Redesigning a three-helix minibinder against a sigma-70 factor, edit by edit

Target, RNA polymerase sigma-70 factor from Sphingobacterium (possibly one domain of it): MKEQDLLLTLRRDTVKAFEQAYDAYSEKLLYYIYSKTGDKKRSEDILQEVFIDFWSKLDRIDTSIYGYLFNSTKYQILNYYRSEKVKEKYLIHLSNFLQDINSITPQKYLEAKEIMEQIEALVAQLPPQCRKVFTMSRFEHKSNDEIAEELQISKRTVENYITKSLAFIREHNISIYLVISYLIDREP
Starting binder, a 94-residue minibinder: SRKNLPKITEEELIALIDKTMKILKEKVRALQKGEKLTPKEFAQLGKMIDYAANHIMIMKPKSPEFAKYLKERFAILTPLRIYFDLVELEQEAQ

Structure prediction before any mutation:
Amino acid sequence: MKEQDLLLTLRRDTVKAFEQAYDAYSEKLLYYIYSKTGDKKRSEDILQEVFIDFWSKLDRIDTSIYGYLFNSTKYQILNYYRSEKVKEKYLIHLSNFLQDINSITPQKYLEAKEIMEQIEALVAQLPPQCRKVFTMSRFEHKSNDEIAEELQISKRTVENYITKSLAFIREHNISIYLVISYLIDREP
Amino acid sequence: SRKNLPKITEEELIALIDKTMKILKEKVRALQKGEKLTPKEFAQLGKMIDYAANHIMIMKPKSPEFAKYLKERFAILTPLRIYFDLVELEQEAQ
């Protein structure tokens, strides 16, 4: 529904269409980019390049604005991997991305499983005690009192580990809560 | 905790889950529109999610269809628990 309105706006007012597309899609695309790069600053740079390209080509888009943006995003991620001059972990990400580049769709990416995989990848990067407490609290839904008793630590220590874990997740996955809110809207 | 939860029927658990999901959806949509929640409201949402999730964990489903339903609902509740935490943290930073 919004996509059809965006296409109509594109024919009448390109500045407004750009703004509406950015508002509608930038956070979804940022989440996708981050899930592939693991780097917030570089993901923001990639997103900027996607929308710079979109701006330069507004008058050529005739079918789907989100489809265009998503395909541009896939190619910008590929360019990022090819230009990245860093550790072997980025080479592993490039290999995995090349296997997936022609099979990924926007709808498949928004599935709950993929969201949980991103959260779990961030949780895996937590210090061991933070990771254990966070898993017990948020994945196993145990109370702070139960966690404190099982691990033989104070309730305050449990709260501190949860707070540190949430701060880490926020800093490394800015789009996660927006993707979750999108997922909940698709539930019957 | 799960040890102190009252036993409920499969029908009662379905109703609990449906009511919980309706409230969670309403709050997600309100947050998307720029509304803010109080710390008390965030705490209540967390308790609602944990309560429903714990009932799912202890339920012994009598059919594979109900087991699948519970698994699918549990898979949504966990990320929603984290979602509300992150939104609260973002509100505090503003």
């Amino acid at each position: 529904m919004k996509e059809q309105d965006l296409l109509l706006t594109l024919r009448r007012d390109t500045v407004k269409a750009f703004e509406q597309a950015y508002d509608a899609y930038s956070e979804k695309l940022l989440y996708y980019i981050y899930s592939k790069t693991g780097d917030k600053k570089r993901s923001e740079d990639i997103l900027q390049e996607v929308f710079i390209d979109f701006w330069s080509k507004l008058d050529r888009i005739d079918t789907s604005i989100y489809g265009y943006l998503f395909n541009s995003t896939k190619y910008q991620i590929l360019n990022y991997y090819r230009s990245e001059k860093v550790k072997e972990k980025y080479l592993i990400h490039l290999s995995n991305f090349l296997q997936d580049i022609n099979s990924i769709t926007p709808q498949k990416y928004l599935e709950a499983k993929e969201i949980m995989e991103q959260i779990e990848a961030l949780v895996a990067q937590l210090p061991p005690q933070c990771r254990k407490v966070f898993t017990m609290s948020r994945f196993e839904h145990k109370s702070n009192d139960e966690i404190a008793e099982e691990l033989q630590i104070s309730k305050r220590t449990v709260e501190n580990y949860i707070t540190k874990s949430l701060a880490f997740i926020r800093e490394h996955n800015i789009s996660i809560y927006l993707v979750i809110s999108y997922l909940i809207d698709r539930e019957p | 905790s799960r040890k102190n939860l009252p036993k409920i029927t499969e029908e009662e658990l379905i109703a609990l889950i449906d009511k919980t999901m309706k409230i969670l959806k309403e709050k997600v949509r309100a947050l998307q529109k720029g509304e803010k929640l109080t710390p008390k409201e965030f705490a209540q949402l967390g308790k609602m999610i944990d309560y429903a999730a714990n009932h799912i964990m202890i339920m012994k489903p009598k059919s594979p269809e109900f087991a699948k339903y519970l698994k699918e609902r549990f898979a949504i509740l966990t990320p929603l628990r984290i979602y509300f935490d992150l939104v609260e943290l973002e509100q505090e930073a503003q």

Sigma-70 factors guide bacterial RNA polymerase to promoters. The target site is mostly helical: a greasy surface including Met116, Ile119, Phe134, Leu166, Ile169, Tyr177 and Ile184, dotted with charges such as Arg138, Arg170 and Glu187, plus a loop at His141. The binder's helix 3 covers most of it, helix 2 sits by His141, helix 1 reaches Ile184, and the N-terminal loop lies near Glu140 and Glu146. Structures and outcomes alike are computed, not measured, so whether any of these designs really binds is unknown. Each variant is compared with the incumbent, the best design so far, which at first is the starting binder.

The first variant carries Gln32→Met in helix 1 and Asp85→Met in helix 3. Gln32 only grazes target Ser181, while Asp85 forms a salt bridge with target Arg138 and rests against Leu166. The variant comes out far behind in the prediction, and the incumbent stays. No reliable placement emerges, so there are no new contacts to read. A likely factor is that methionine has no charge to offer Arg138.

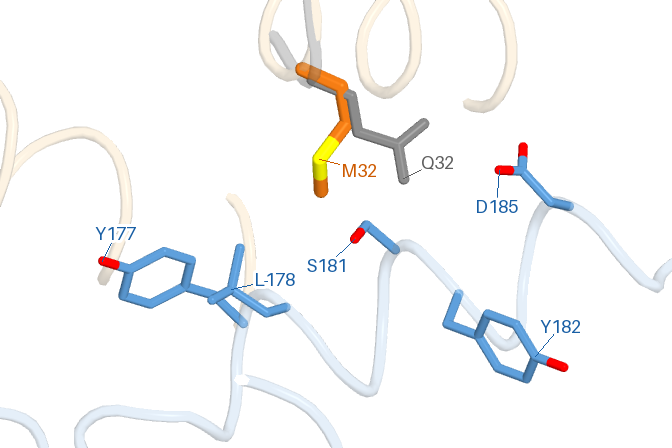
Gln32→Met (old gray, new orange) laid onto the earlier pose, near target Ser181 and Asp185 (blue). Each close-up shows one of several predicted models, with close polar atoms joined by dashes; the discussion ignores those that don't recur across predictions.

Next come Asp50→Gln in helix 2 and Leu89→Trp in helix 3. Asp50 hydrogen-bonds to target His141 and lies against it; Leu89 covers target Leu166 and Arg170. This variant is expected to be a much weaker binder, so the incumbent is kept. The model finds no trustworthy pose. Perhaps tryptophan is too bulky for leucine's place, but the two edits can't be separated.

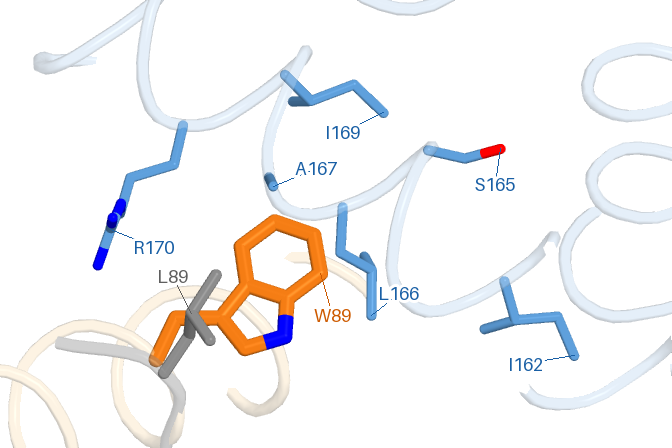
Leu89→Trp laid onto the earlier pose, with target Leu166, Ile169 and Arg170.

The next variant changes two helix 2 neighbors, Ala53→Gln and Asn54→His. Ala53 sits against target His141, and Asn54 hydrogen-bonds to that residue's backbone. The pair is predicted to impair binding, and the incumbent holds. Gln53 gains a hydrogen bond to His141, and His54 keeps the backbone bond while also lying against the ring. But Asp50 loses its hydrogen bond to His141, and Ser1 and Arg2 lose contacts with Glu146 and Lys142. The larger side chains may crowd out interactions that were already working.

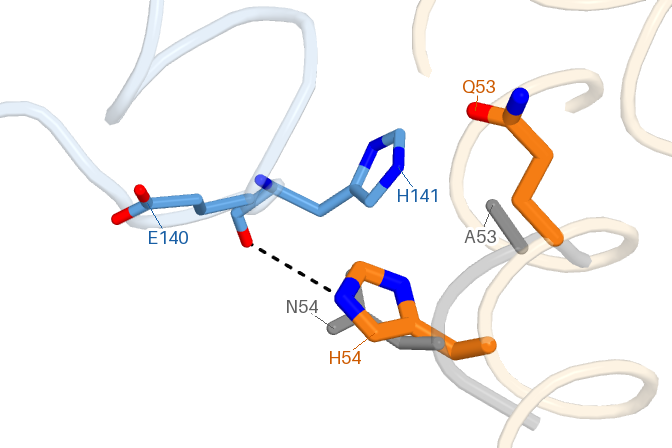
Asn54→His and Ala53→Gln beside target Glu140 and His141.

Here the edits are Gln32→Glu and Asp85→Ser. The old residues are the ones described above: Gln32 grazing target Ser181, Asp85 paired with target Arg138. The prediction shows a large loss, leaving the incumbent in place. Again no dependable pose appears. Serine is small and uncharged, so it probably can't replace the aspartate's pairing with Arg138.

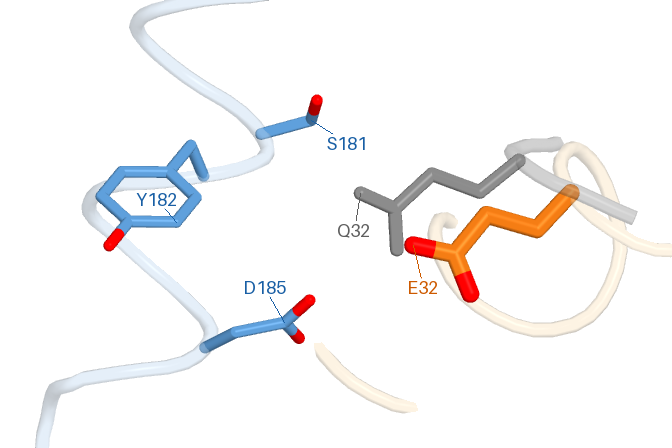
Gln32→Glu laid onto the earlier pose, near target Ser181, Tyr182 and Asp185.

Two helix 3 positions change next: Arg81→Trp and Glu90→Arg. Arg81 lies along target Arg138 despite the like charges, and Glu90 lightly touches target Arg170 and Tyr177. The variant falls far behind the incumbent in the prediction and is dropped. Its interface can't be placed with confidence. One plausible problem is that Arg90 brings positive charge toward the already positive Arg170.

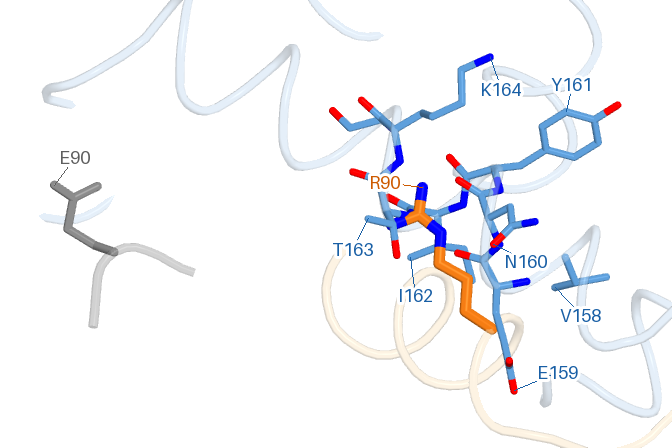
Glu90→Arg laid onto the earlier pose, with target residues from Val158 to Ser165.

Now Arg73→Tyr and Leu80→Ile, both in helix 3. Arg73 makes a salt bridge with target Glu187; Leu80 has only slight contact with target Ile180 and Ile184. Binding is predicted to be severely impaired, so the incumbent remains. The binder adopts a different pose, in which Tyr73 hydrogen-bonds to Ser175 and lies against it, while Ile80 has no steady contact. The new bond evidently doesn't compensate, though the contacts don't show which edit is to blame.

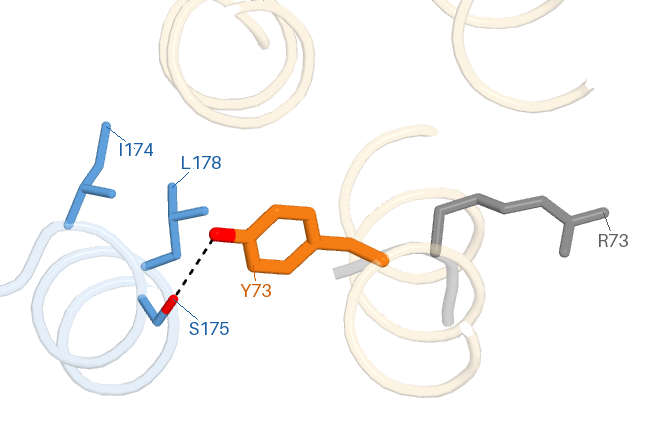
Arg73→Tyr, with the old binder laid onto the new pose, near target Ile174, Ser175 and Leu178.

The next pair is Arg2→Met in the N-terminal loop and Glu90→Leu in helix 3. Arg2 hydrogen-bonds to the backbone of target Glu140, with like-charged Lys142 close by; Glu90 grazes target Arg170 and Tyr177. This is expected to be a far weaker binder than the incumbent, which stays. No clear pose comes back. Methionine can't make Arg2's hydrogen bond, which may be part of the cost.

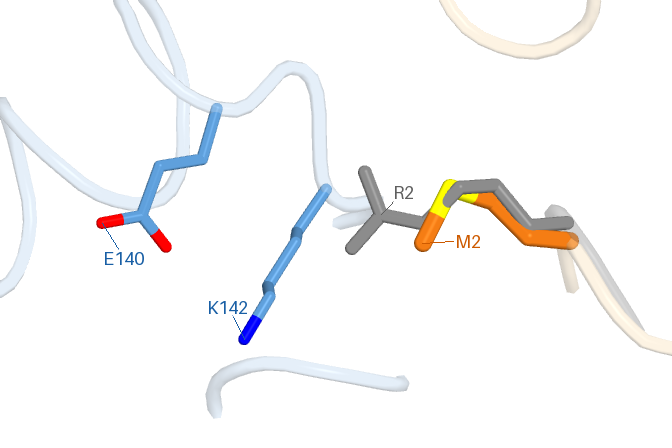
Arg2→Met laid onto the earlier pose, with target Glu140 and Lys142.

Then Arg29→Lys in helix 1 and Arg81→Asp in helix 3. Arg29 has no steady target contact, whereas Arg81 lies against target Arg138. The variant lands far behind in the prediction, and the incumbent carries on. The model can't settle the interface. On charge alone, Asp81 should suit Arg138, so the contacts leave this result unexplained.

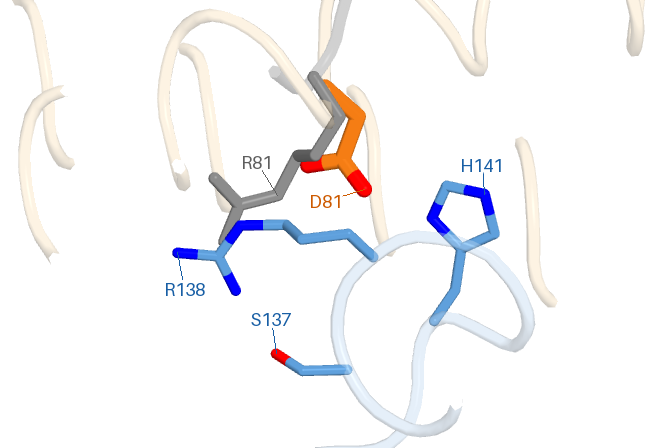
Arg81→Asp laid onto the earlier pose, with target Ser137, Arg138 and His141.

Another helix 3 pair follows: Phe74→Ser and Leu89→Asp. Phe74 rests on target His141, and Leu89 covers Leu166 and Arg170. A large predicted loss results, and the incumbent is unchanged. The pose is too uncertain to read. Both edits remove greasy surface, and a charged aspartate probably sits poorly beside Leu166.

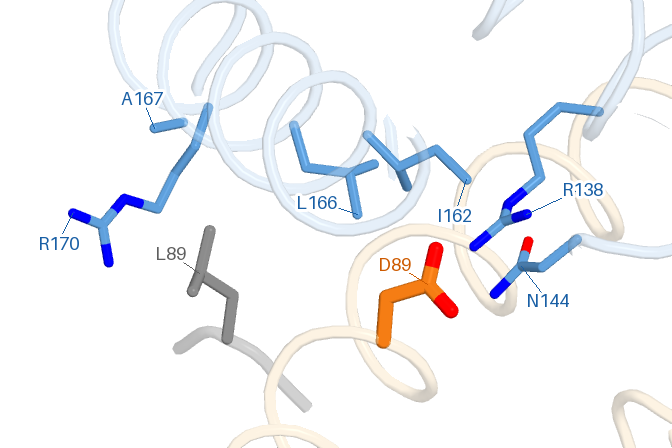
Leu89→Asp laid onto the earlier pose, with target Arg138, Leu166, Ala167 and Arg170.

Ser1→Gly in the loop is paired with Arg73→Glu in helix 3. Ser1 hydrogen-bonds to target Glu146 and lies against it; Arg73 has its salt bridge with target Glu187. The prediction is level with the incumbent, which is kept. Gly1 merely grazes Glu146, and Glu73 touches nothing steadily. Those two polar contacts therefore seem to contribute little in this setting.

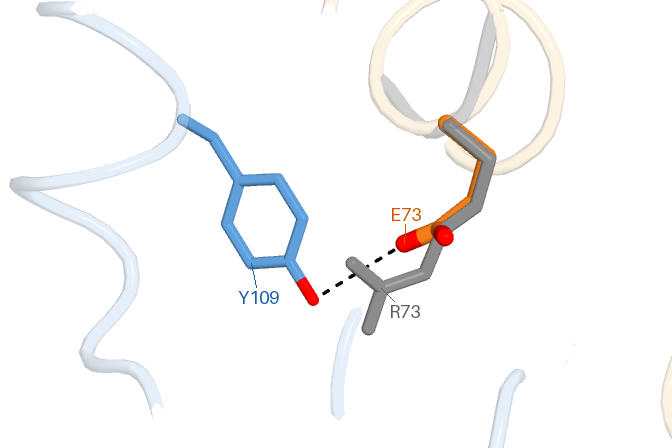
Arg73→Glu, with the old binder laid onto the new pose, near target Tyr109.

The next variant has Gln44→Phe in helix 2 and Pro79→Leu in helix 3. Gln44 has no steady target contact, and Pro79 sits against target Met116. The variant is predicted to improve binding, and it becomes the incumbent. Phe44 still makes no steady contact, while Leu79 reaches Ala112 and Ile115 as well as Met116. The larger greasy side chain at 79 is the likelier source of the gain, though the edits were not tested apart.

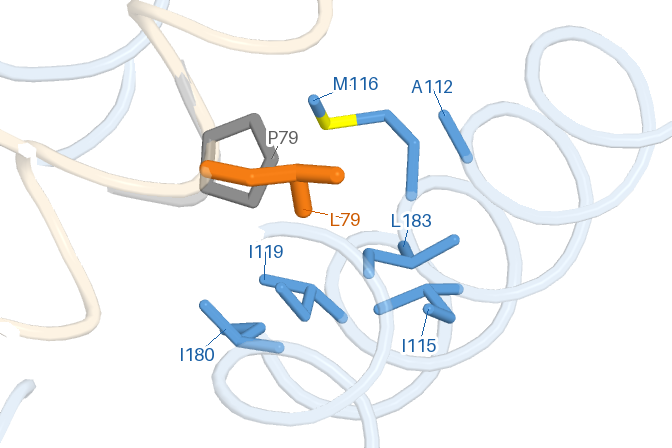
Pro79→Leu, with the old binder laid onto the new pose, near target Ala112, Ile115 and Met116.

On that new incumbent, the edits are Arg73→Asn and Leu86→Ala. Arg73 pairs with target Glu187; Leu86 lies across Ile169, Arg170 and Tyr177. The variant comes out behind in the prediction and is set aside. Neither new residue has a steady contact, the pose shifts, and Arg2 and Leu80 lose their contacts with Glu140 and Ile184. Since Arg73→Glu cost little earlier, the lost greasy bulk at 86 is the likelier weakness.

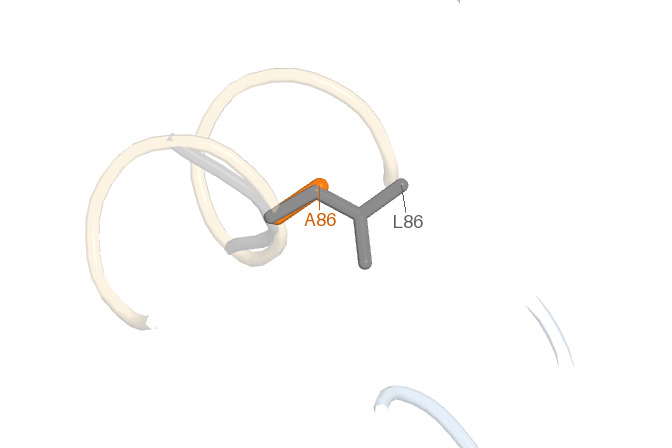
Leu86→Ala, with the old binder laid onto the new pose; no target residue is close enough to be drawn.

Leu86→Ala returns, this time with Tyr83→Phe. Tyr83 lies against target Tyr177 and Ile180 and hydrogen-bonds to Ser181, while Leu86 has the contacts just described. Again the expected binding is weaker, and the incumbent stays. Phe83 keeps the surface contact but not the hydrogen bond, and Ala86 reaches only Tyr177. Ile76 and Leu89 pick up contacts, but Ser1, Lys25 and Val28 lose theirs. Alanine's small size is a plausible cause, with the missing hydroxyl at 83 another.

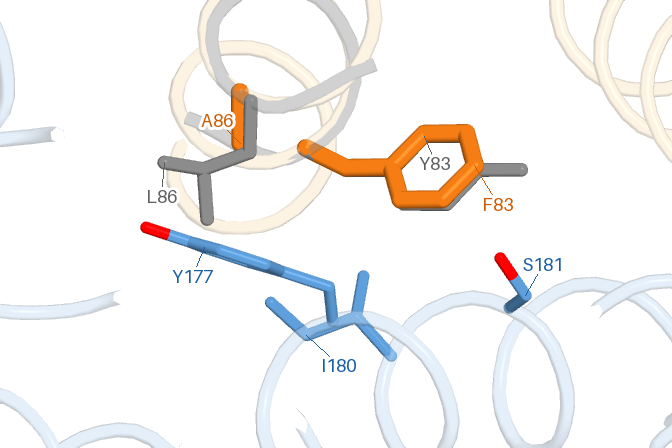
Tyr83→Phe and Leu86→Ala, with the old binder laid onto the new pose, near target Tyr177, Ile180 and Ser181.

Ile82→Asn and Asp85→Lys come next, both in helix 3. Ile82 nestles among target Ile119, Phe134, Arg138 and Phe139; Asp85 pairs with Arg138. The variant is predicted to bind far more weakly than the incumbent, which holds its place. No pose can be trusted. Polar asparagine suits greasy surroundings poorly, and Lys85 would set like charge against Arg138; either could contribute.

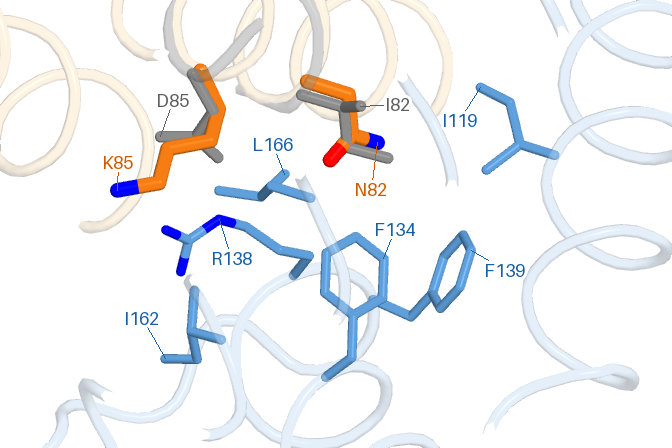
Ile82→Asn and Asp85→Lys laid onto the earlier pose, with target Ile119, Phe134, Arg138 and Phe139.

The following variant combines Lys33→His in helix 1 with Ile49→Val in helix 2. Lys33 has no steady target contact, and Ile49 only skims target His141. The prediction is essentially unchanged, so the incumbent stays. His33 remains without contact and Val49 still skims His141. The pose shifts a little: Gln32 gains a hydrogen bond to Ser181 and Val87 loses Tyr177. Mild edits at the margin of the interface would be expected to matter little.

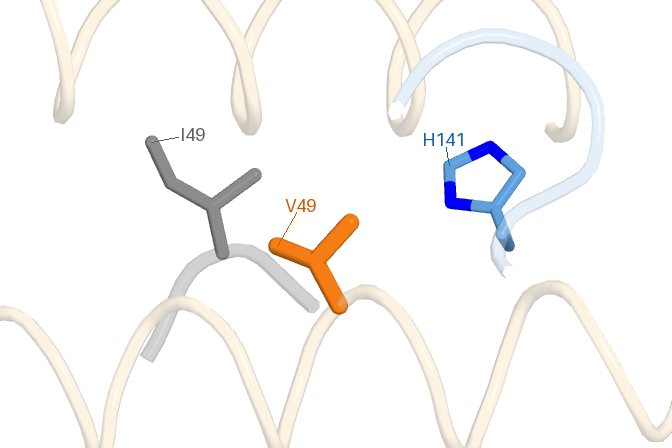
Ile49→Val beside target His141.

Next are Arg29→Lys in helix 1 and Ala75→Leu in helix 3. Arg29 lightly touches target Ile184 and Asp185, and Ala75 barely reaches Met116. This variant comes out ahead in the prediction and takes over as the incumbent. Lys29 has no steady contact, but Leu75 covers Tyr109, Ala112, Lys113 and Met116. The pose shifts and Arg73 gives up its salt bridge with Glu187. Added greasy contact at 75 probably accounts for the gain, though Lys29 came with it.

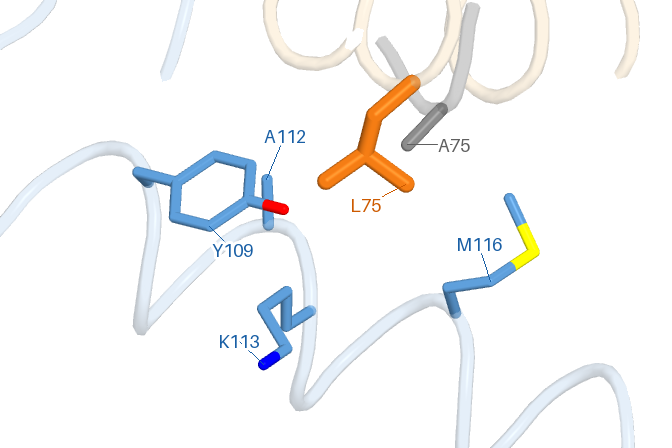
Ala75→Leu with target Tyr109, Ala112, Lys113 and Met116.

Against this incumbent, the edits are Tyr69→Phe and Leu80→Pro, both in helix 3. Tyr69 has no steady target contact, and Leu80 rests on target Ile184. The pair is predicted to impair binding, and the incumbent is retained. Phe69 still touches nothing steadily and Pro80 loses Ile184. The pose shifts, bringing Met57 and Arg81 against His141, without making up the difference. Proline generally fits poorly within a helix, a likely reason here.

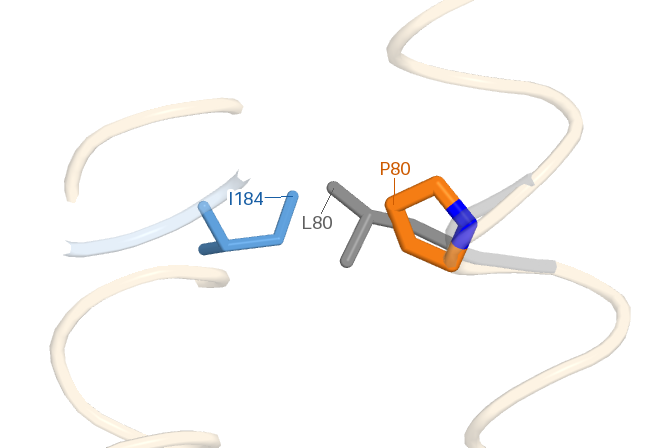
Leu80→Pro, with the old binder laid onto the new pose, near target Ile184.

The overall best is therefore the incumbent carrying Gln44→Phe, Pro79→Leu, Arg29→Lys and Ala75→Leu, with a large predicted gain over the start.

Final binder: SRKNLPKITEEELIALIDKTMKILKEKVKALQKGEKLTPKEFAFLGKMIDYAANHIMIMKPKSPEFAKYLKERFLILTLLRIYFDLVELEQEAQ

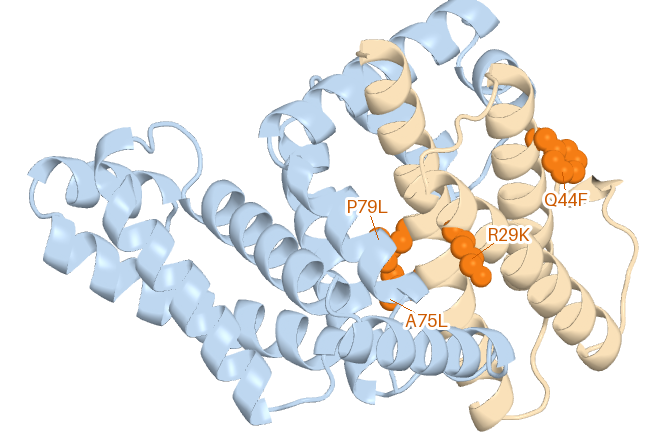
The whole final complex, target pale blue and binder pale orange, with the changed side chains as orange spheres.

What does this target want from a binder? The predictions favor a helix 3 with a broad greasy face. Leucines at 75 and 79 cover the target's Ala112 and Met116 region, Ile82 fills the space near Ile119 and Phe134, and Leu86 and Leu89 lie along Leu166, Ile169 and Arg170. Shrinking 86 to alanine coincides with a loss in both variants that try it, and neither tryptophan nor aspartate succeeds at 89. Leu80 also looks worth keeping, especially over proline.

Charge matters at particular spots. Asp85 faces Arg138, and methionine, serine and lysine there all accompany large predicted losses. An acid at 90 suits Arg170, which it pairs with in the final model; arginine and leucine both fare badly. Arg81 is best left alone, even though its like-charged neighbor makes that surprising. Around His141, Asp50, Ala53, Asn54 and Phe74 form a set that the tested changes don't improve, and Arg2 is worth keeping for its bond to Glu140. All of these edits were made in pairs, so the blame at any single position stays provisional.

Other places are more forgiving. The salt bridge from Arg73 to Glu187 appears dispensable, although tyrosine at 73 came with a large loss, and positions 1, 33 and 49 tolerate the mild edits tried. In short, the predictions favor adding greasy bulk where helix 3 has room, keeping the acids that face arginines, and avoiding polar groups in greasy spots or proline at position 80.